# Side-chain edits in a minibinder against a Salmonella fimbrial chaperone

The target is a periplasmic fimbrial chaperone from Salmonella enterica, and the sequence used may represent a single domain of it. Its binding site spans several strands and nearby loops.

Target sequence: MDKTHPWQTKLTLTYQSDGVIFDNPTPFYLVISNAGSKENETASGFKNLLIAPREKVTSPIKGASLGSSPVVGYVDDYGGHRLLVFTCSGNTCKVNEEKTRDAEKKANK

Starting minibinder, 72 residues: SKSELEKAKKYFRFFVRLYKTDPKLYKKKVKELKEIIKKEENPIFRSLLGIVYYFVSQNKDFKEFEEILSNQ

Predicted structure:
Amino acid sequence: MDKTHPWQTKLTLTYQSDGVIFDNPTPFYLVISNAGSKENETASGFKNLLIAPREKVTSPIKGASLGSSPVVGYVDDYGGHRLLVFTCSGNTCKVNEEKTRDAEKKANK
Amino acid sequence: SKSELEKAKKYFRFFVRLYKTDPKLYKKKVKELKEIIKKEENPIFRSLLGIVYYFVSQNKDFKEFEEILSNQ
């Protein structure tokens, strides 16, 4: 696996009126261990998610609690905790790889 | 796949039980799990073992992980 471009970067978020959809388009199980509007913040009501291959899970958290640049924690292939930084367009959010690299450099210090 | 998930659940249950009965052996077995993960060739099973390792290595919230696994 390429640790500089992990498959978990394919995770997407969709904000809805009743929660936030975490969409795992990959063939792997994915654990989401945190979600917030910035690093080291946890949205009220968030609980760990396990998302089966090619499935999606709706968390009952508010999109407003995540904002336009959410930060998500996930469990990597070797059991470590890593981060994903998203950029949102409308109600759909995708991983921003440059911001993710920057956030992980800070977290690893 | 579901087969790899059931194997990973067995690993988790083993660690939960061991944490309660033999904490020294628990710590040893957690370290051994990390080495098992490094050698595992099936990438789906390796990733599931990584998830088990994440929860057992931090002694965090076994109940939450049990609930998440039960819903799969």
């Amino acid at each position: 696996m390429d640790k500089t471009h992990p498959w978990q970067t394919k995770l997407t978020l969709t904000y809805q009126s009743d929660g936030v959809i975490f969409d795992n388009p990959t063939p792997f199980y994915l654990v989401i261990s945190n979600a917030g509007s910035k690093e080291n913040e946890t949205a009220s009501g968030f609980k760990n998610l396990l998302i089966a291959p090619r499935e999606k899970v709706t968390s009952p958290i508010k999109g407003a609690s995540l904002g336009s640049s959410p930060v998500v924690g996930y469990v990597d292939d070797y059991g470590g905790h890593r981060l994903l930084v998203f950029t949102c367009s409308g109600n759909t959010c995708k991983v921003n790889e440059e911001k993710t690299r920057d956030a992980e450099k800070k977290a690893n210090k | 796949s579901k087969s790899e998930l059931e194997k990973a659940k067995k690993y988790f249950r083993f660690f939960v039980r061991l944490y309660k009965t033999d904490p020294k052996l628990y710590k040893k077995k957690v370290k051994e799990l990390k080495e098992i993960i490094k050698k595992e060739e099936n990438p789906i099973f390796r990733s599931l073992l990584g998830i088990v390792y994440y929860f057992v290595s931090q002694n965090k919230d076994f109940k939450e992980f049990e609930e998440i696994l039960s819903n799969q």

In the starting complex, binder helix 3 lies across target F28, Y29, V31, V75, Y78, G79 and H81. Helices 1 and 2 add contacts with target Y29 and Y78, while helix 4 and the tail reach target N48 and L50. All structures and binding effects are computed, not measured, and may be mistaken. Every edit is to the binder, and each mutant is built on and compared with the running best, initially the starting design.

## I37D/Y53E

Acids replace binder I37 in helix 2, which rests on target Y78, and binder Y53 in helix 3, which covers target G79. The result is a large predicted loss. No reliable complex emerges, so the new contacts are unknown. Charged groups are probably costly at these packing sites, though either edit could be responsible.

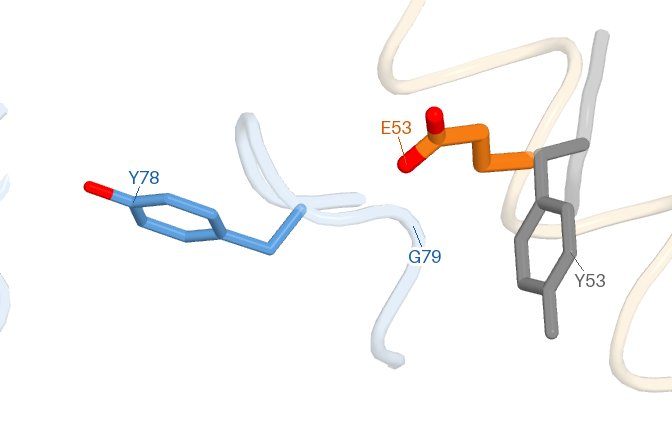
Y53E is shown near target Y78 and G79, with the old side chain gray, the new one orange and target residues blue. In every panel, a dashed line is a polar contact in that particular model; a bond that most other predictions lack is treated as absent in the text.

## L48I/Y53W

In helix 3, binder L48, against target Y29, becomes its isomer, and binder Y53, against target G79, takes a larger ring. The modelled interaction gets much weaker. Both new residues keep their partners and binder R46 forms a salt bridge with target D77, but binder I51 leaves target V75 and binder Y54 leaves target G79. The altered shapes may disturb how the helix sits.

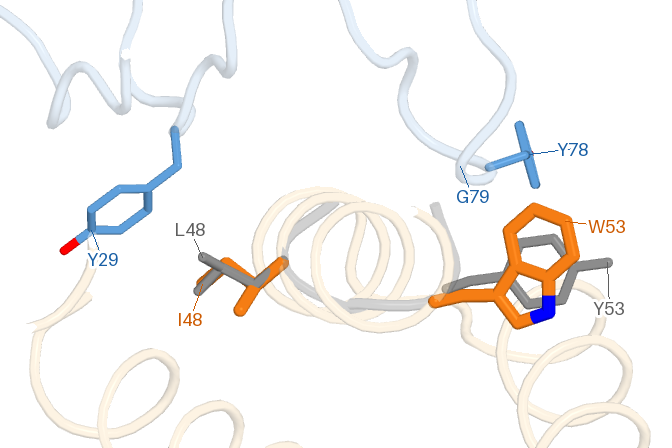
Y53W and L48I appear with target Y29, Y78 and G79.

## S47D/Q72N

Binder S47 in helix 3 only grazes target W7, F28, Y29 and D77, while the binder's terminal Q72 touches target L50 and hydrogen-bonds to its backbone. With aspartate and asparagine in their places, predicted affinity falls. Binder D47 meets target W7 and F28 and bonds to the backbone of target Y29, but lies near the like charge of target D77. The shorter binder N72 loses the backbone bond. Repulsion, the lost bond or both may explain the decline.

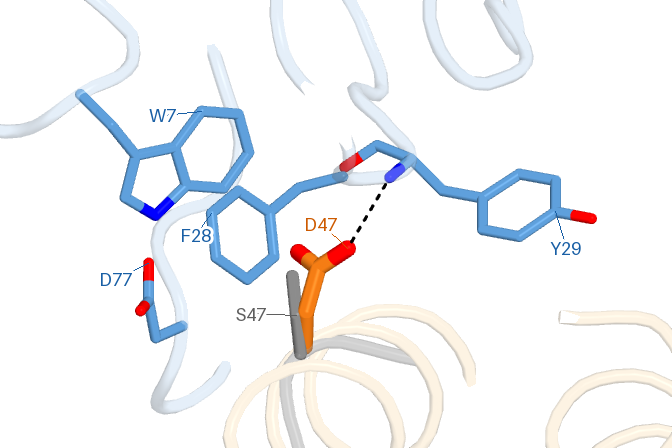
S47D is drawn among target W7, F28, Y29 and D77.

## L5Q/L69F

Binder L5 in helix 1 leans on target Y29, and binder L69 in helix 4 just reaches target L50. Changing them to glutamine and phenylalanine is strongly disfavored by the calculation. Binder Q5 hydrogen-bonds to target Y29, but the phenylalanine finds no lasting partner, and binder I51 and F55 lose target V75 and V31, respectively. The new polar contact apparently cannot replace the lost nonpolar packing.

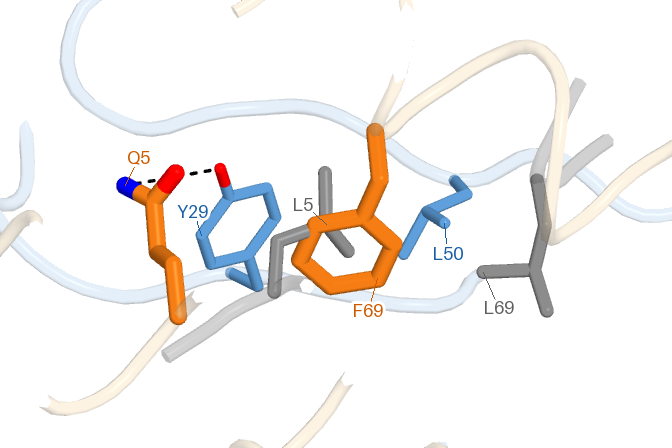
L5Q and L69F are shown with target Y29 and L50.

## I44E/S47I

Both edits lie in helix 3, where binder I44 contacts target F28 and binder S47 skims target W7, F28, Y29 and D77. The pair gives a predicted gain and becomes the running best. Binder E44 retains target F28, and binder I47 settles against target W7, F28 and D77, although binder I51 loses target V75. Isoleucine plausibly fills space beside the aromatic rings without aspartate's charge, but its effect is not isolated from that of I44E.

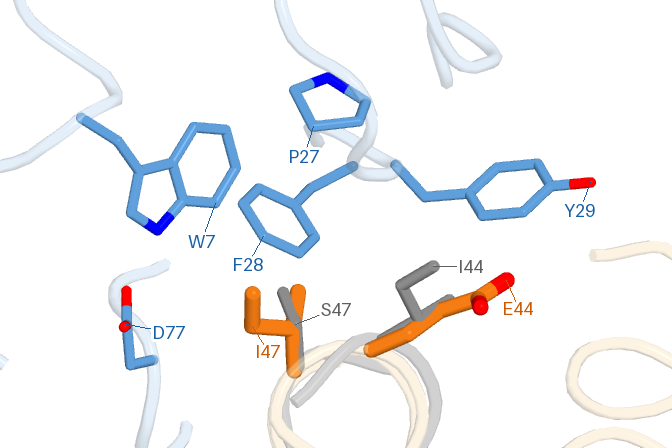
S47I and I44E appear beside target W7, P27, F28, Y29 and D77.

## S3E/I51N

Binder S3 in helix 1, which has no stable target contact, becomes glutamate, and binder I51 in helix 3, spanning target Y29 and V31, becomes asparagine. Predicted affinity falls sharply. The glutamate stays unengaged, and the asparagine keeps only target V31. A polar amide probably suits this hydrophobic patch poorly.

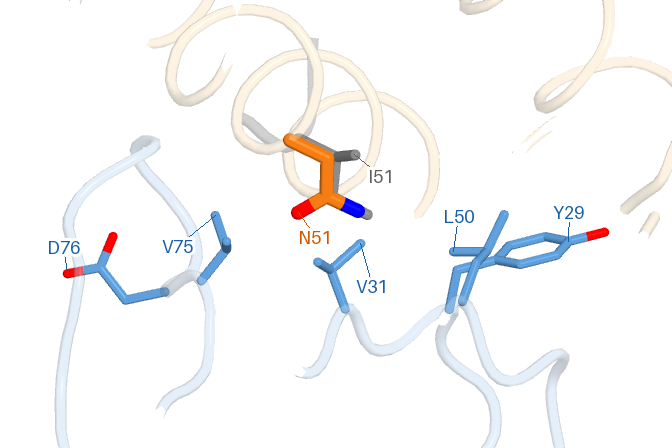
I51N is shown with target Y29, V31, L50, V75 and D76.

## I37Y/E44R

This mutant enlarges binder I37, which touches target Y78, and reverses the charge of binder E44, which touches target F28. It is predicted to be very harmful. The tyrosine bonds to the backbone of target Y78, and the arginine to that of target P27 while keeping target F28. However, neither binder position 37 nor binder R46 now packs against target Y78, a loss that may outweigh the added hydrogen bonds.

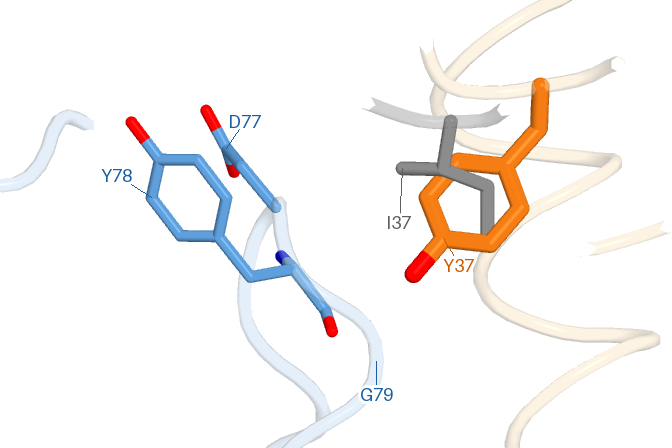
I37Y is drawn near target D77, Y78 and G79.

## I47L/Y54T

Leucine replaces binder I47, which sits against target W7, F28 and D77, and threonine replaces binder Y54, which reaches from helix 3 over target S33, V75 and G79. A large predicted loss follows, with no dependable binding arrangement. Removing the broad ring is a plausible cause, although different branching at binder position 47 could also matter.

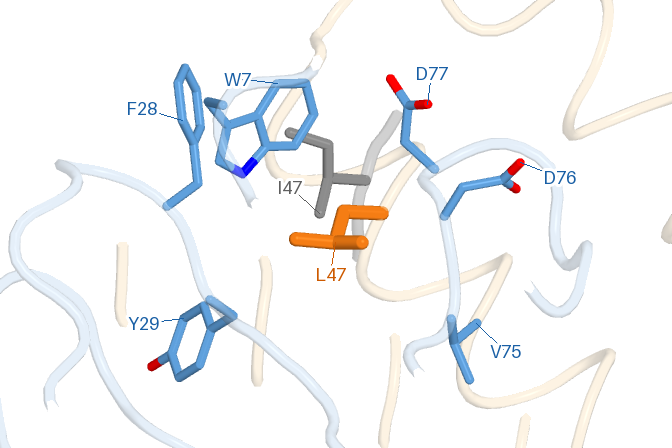
I47L appears with target residues including W7, F28, Y29 and D77.

## L48H/Y54S

Binder L48, on target Y29, becomes the more polar histidine, and binder Y54, on target S33, V75 and G79, shrinks to serine. The calculation strongly disfavors the pair and cannot place the binder with confidence. This again suggests that the ring of binder Y54 matters, though here too another edit accompanies its removal.

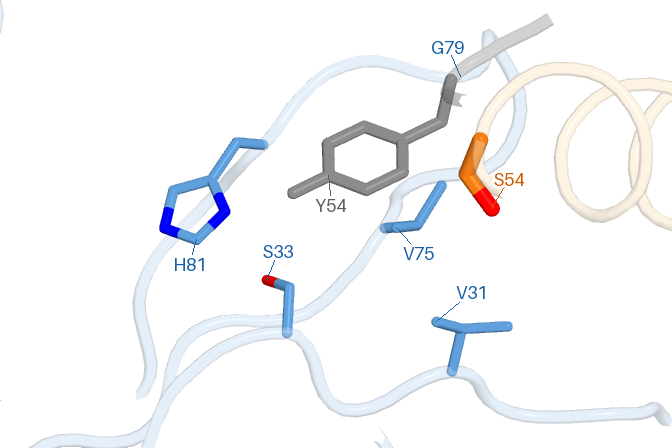
Y54S is shown with target V31, S33, V75, G79 and H81.

## S1R/L5K

At the binder's amino terminus, S1 brushes target Y29 and binder L5 rests against it. When both become basic residues, the modelled interaction gets weaker. The arginine makes no persistent contact, while the lysine still lies on target Y29. Its flexible, charged chain may be a poorer partner for the ring than leucine.

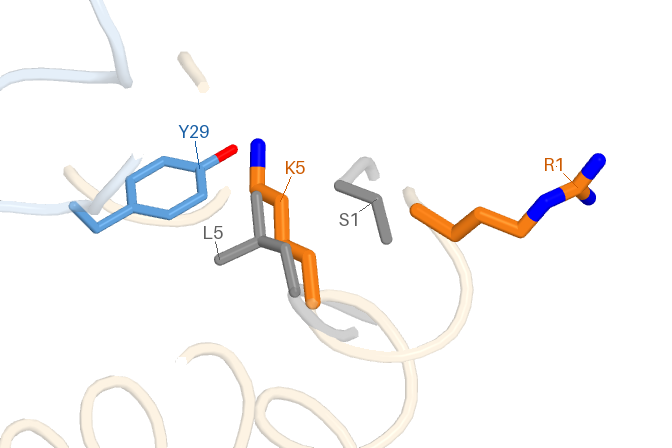
L5K and S1R are drawn with target Y29.

## R46Y/Q72V

Tyrosine replaces binder R46, a helix 3 contact for target Y78, and valine replaces binder Q72, which touches target L50. Predicted affinity drops steeply. With no trustworthy model of the complex, contacts cannot explain the result. Loss of positive charge near target D77 and shorter reach at the tail are both possible causes.

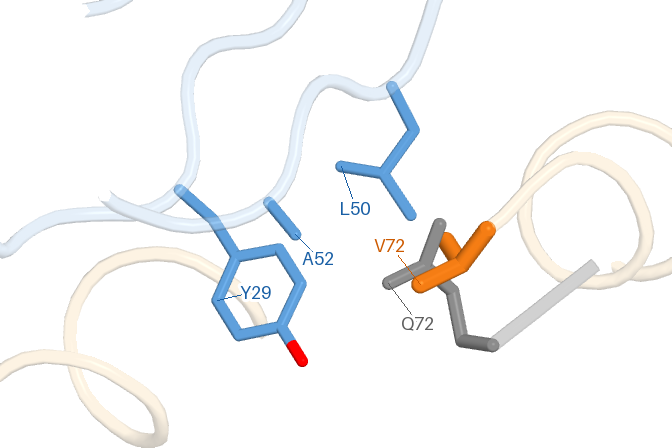
Q72V appears with target Y29, L50 and A52.

## G50V/F55L

In helix 3, binder G50 makes only glancing contact with target V75, D77, Y78 and G79, and binder F55 covers target V31. Substituting valine and leucine brings a large predicted loss. The valine presses on target D77, Y78 and G79, the leucine loses steady contact, and the binder shifts. Binder R46 gains interactions, but binder L5, I47 and Q72 leave target Y29, F28 and L50, respectively. Added bulk at the glycine may lever the helix out of position.

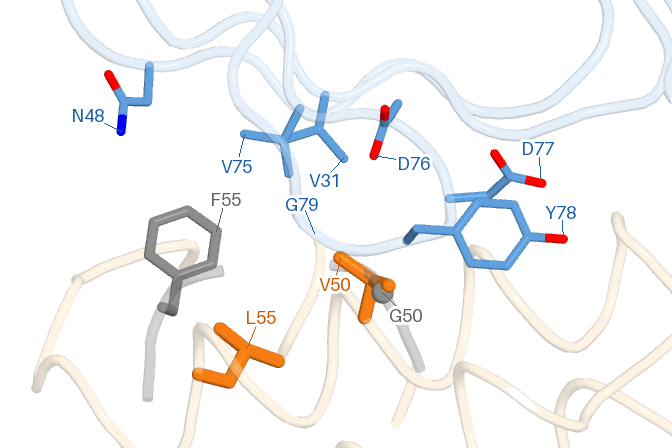
G50V and F55L are shown with target residues including V31, D77, Y78 and G79.

## Y11E/I68M

Binder Y11 in helix 1, without a stable target partner, becomes glutamate, and binder I68 in helix 4, now touching only target L50, becomes methionine. Predicted affinity rises, and both edits enter the running best. The methionine extends across target V31, N48, L49 and L50, while the glutamate remains unengaged. A longer, flexible nonpolar chain likely fits this surface better, though a contribution from Y11E cannot be excluded.

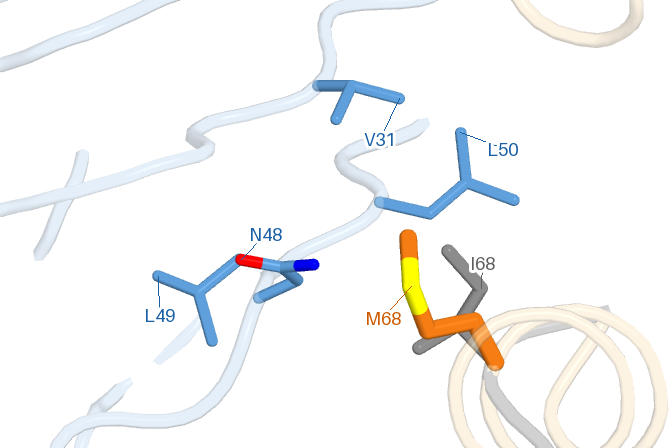
I68M is drawn with target V31, N48, L49 and L50.

## F62L/E66Q

Binder F62 and E66 lie in helix 4, and neither contacts the target consistently. Their change to leucine and glutamine is predicted to be helpful and is carried forward. The new residues also lack steady contacts, yet binder Y54 gains target H81 and binder F55 gains target N48. An adjustment within the binder may be responsible, but the contacts do not establish how.

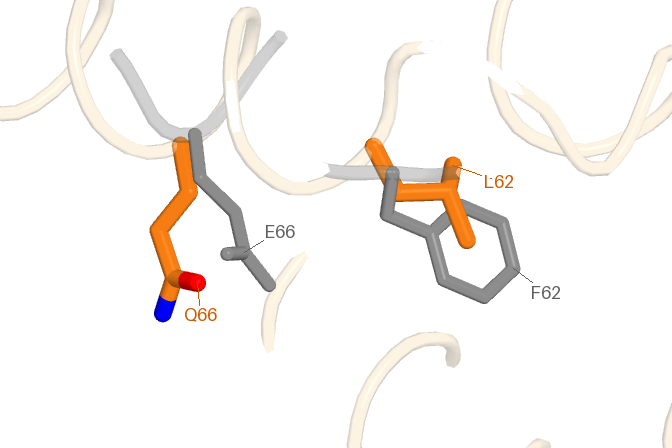
F62L and E66Q are shown with no target residue near enough to draw.

## D61G/M68A

In the running best, binder loop residue D61 hydrogen-bonds to target N48, and binder M68 lies along target N48, L49 and L50. Trimming them to glycine and alanine makes the modelled interaction far weaker. No well-defined complex remains, possibly because a polar anchor and a nonpolar one disappear from the same edge of the interface.

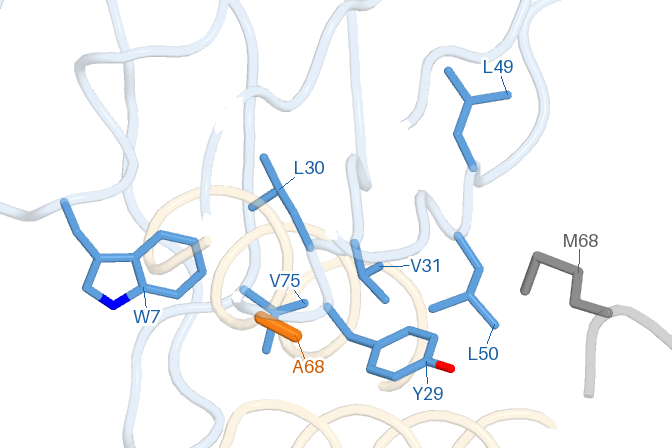
M68A is laid onto the earlier design's pose, with target residues including V31, L49 and L50.

## G50S/Y54T

Serine replaces binder G50, which lightly meets target V75 and D77 through G79, and threonine replaces binder Y54, which covers target S33, V75, G79 and H81. The mutant is heavily disfavored by the calculation. The serine hydrogen-bonds to the backbone of target D77, Y78 and G79. The threonine keeps target V75 and H81 and bonds to the backbone of target G79. Elsewhere, binder I47 loses target F28 and D77, and binder E64 loses a hydrogen bond to target N48. The new bonds seem to come at the expense of the wider fit.

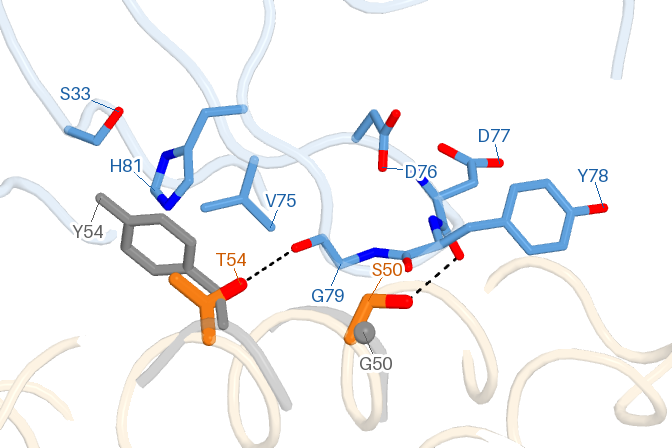
Y54T and G50S appear with target residues including S33, V75, D77, Y78, G79 and H81.

## The design carrying Y11E/I44E/S47I/F62L/E66Q/I68M

The overall best combines I44E/S47I, Y11E/I68M and F62L/E66Q. It shows a large predicted gain over the start, and its interface is modelled with confidence.

Final sequence: SKSELEKAKKEFRFFVRLYKTDPKLYKKKVKELKEIIKKEENPEFRILLGIVYYFVSQNKDLKEFQEMLSNQ

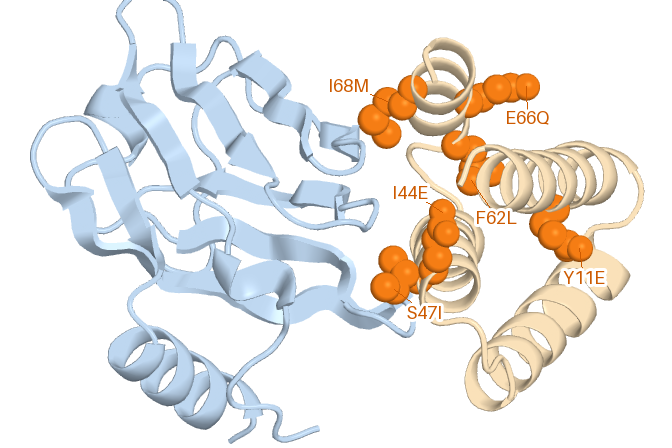
The whole final complex shows the target in pale blue, the binder in pale orange and side chains that differ from the start as orange spheres.

## What the predictions favor

The predictions favor a largely nonpolar face on binder helix 3: isoleucine at 47 against target W7 and F28, leucine at 48 and isoleucine at 51 around target Y29, and glycine at 50 where the target approaches closely. They also favor keeping binder Y53 on target G79, binder Y54 across target S33, V75, G79 and H81, and binder F55 on target V31. Around this core, binder L5 covers target Y29, binder I37 and R46 flank target Y78, and glutamate is accommodated at binder position 44. Binder M68 supplies a long nonpolar chain along target N48 to L50, supported by binder Q72 on target L50 and by hydrogen bonds from binder D61 and E64 to target N48.

Because all edits come in pairs, these individual preferences are inferences. The calculations argue against placing an acid beside target D77, making binder position 5, 37, 48 or 51 polar, enlarging binder G50, or shortening binder Y54 or M68. Extra polar contacts alone are a poor guide, since the salt bridge from binder R46 to target D77 appears only in mutants with predicted losses. The favored designs extend close nonpolar packing while preserving the fit of helix 3.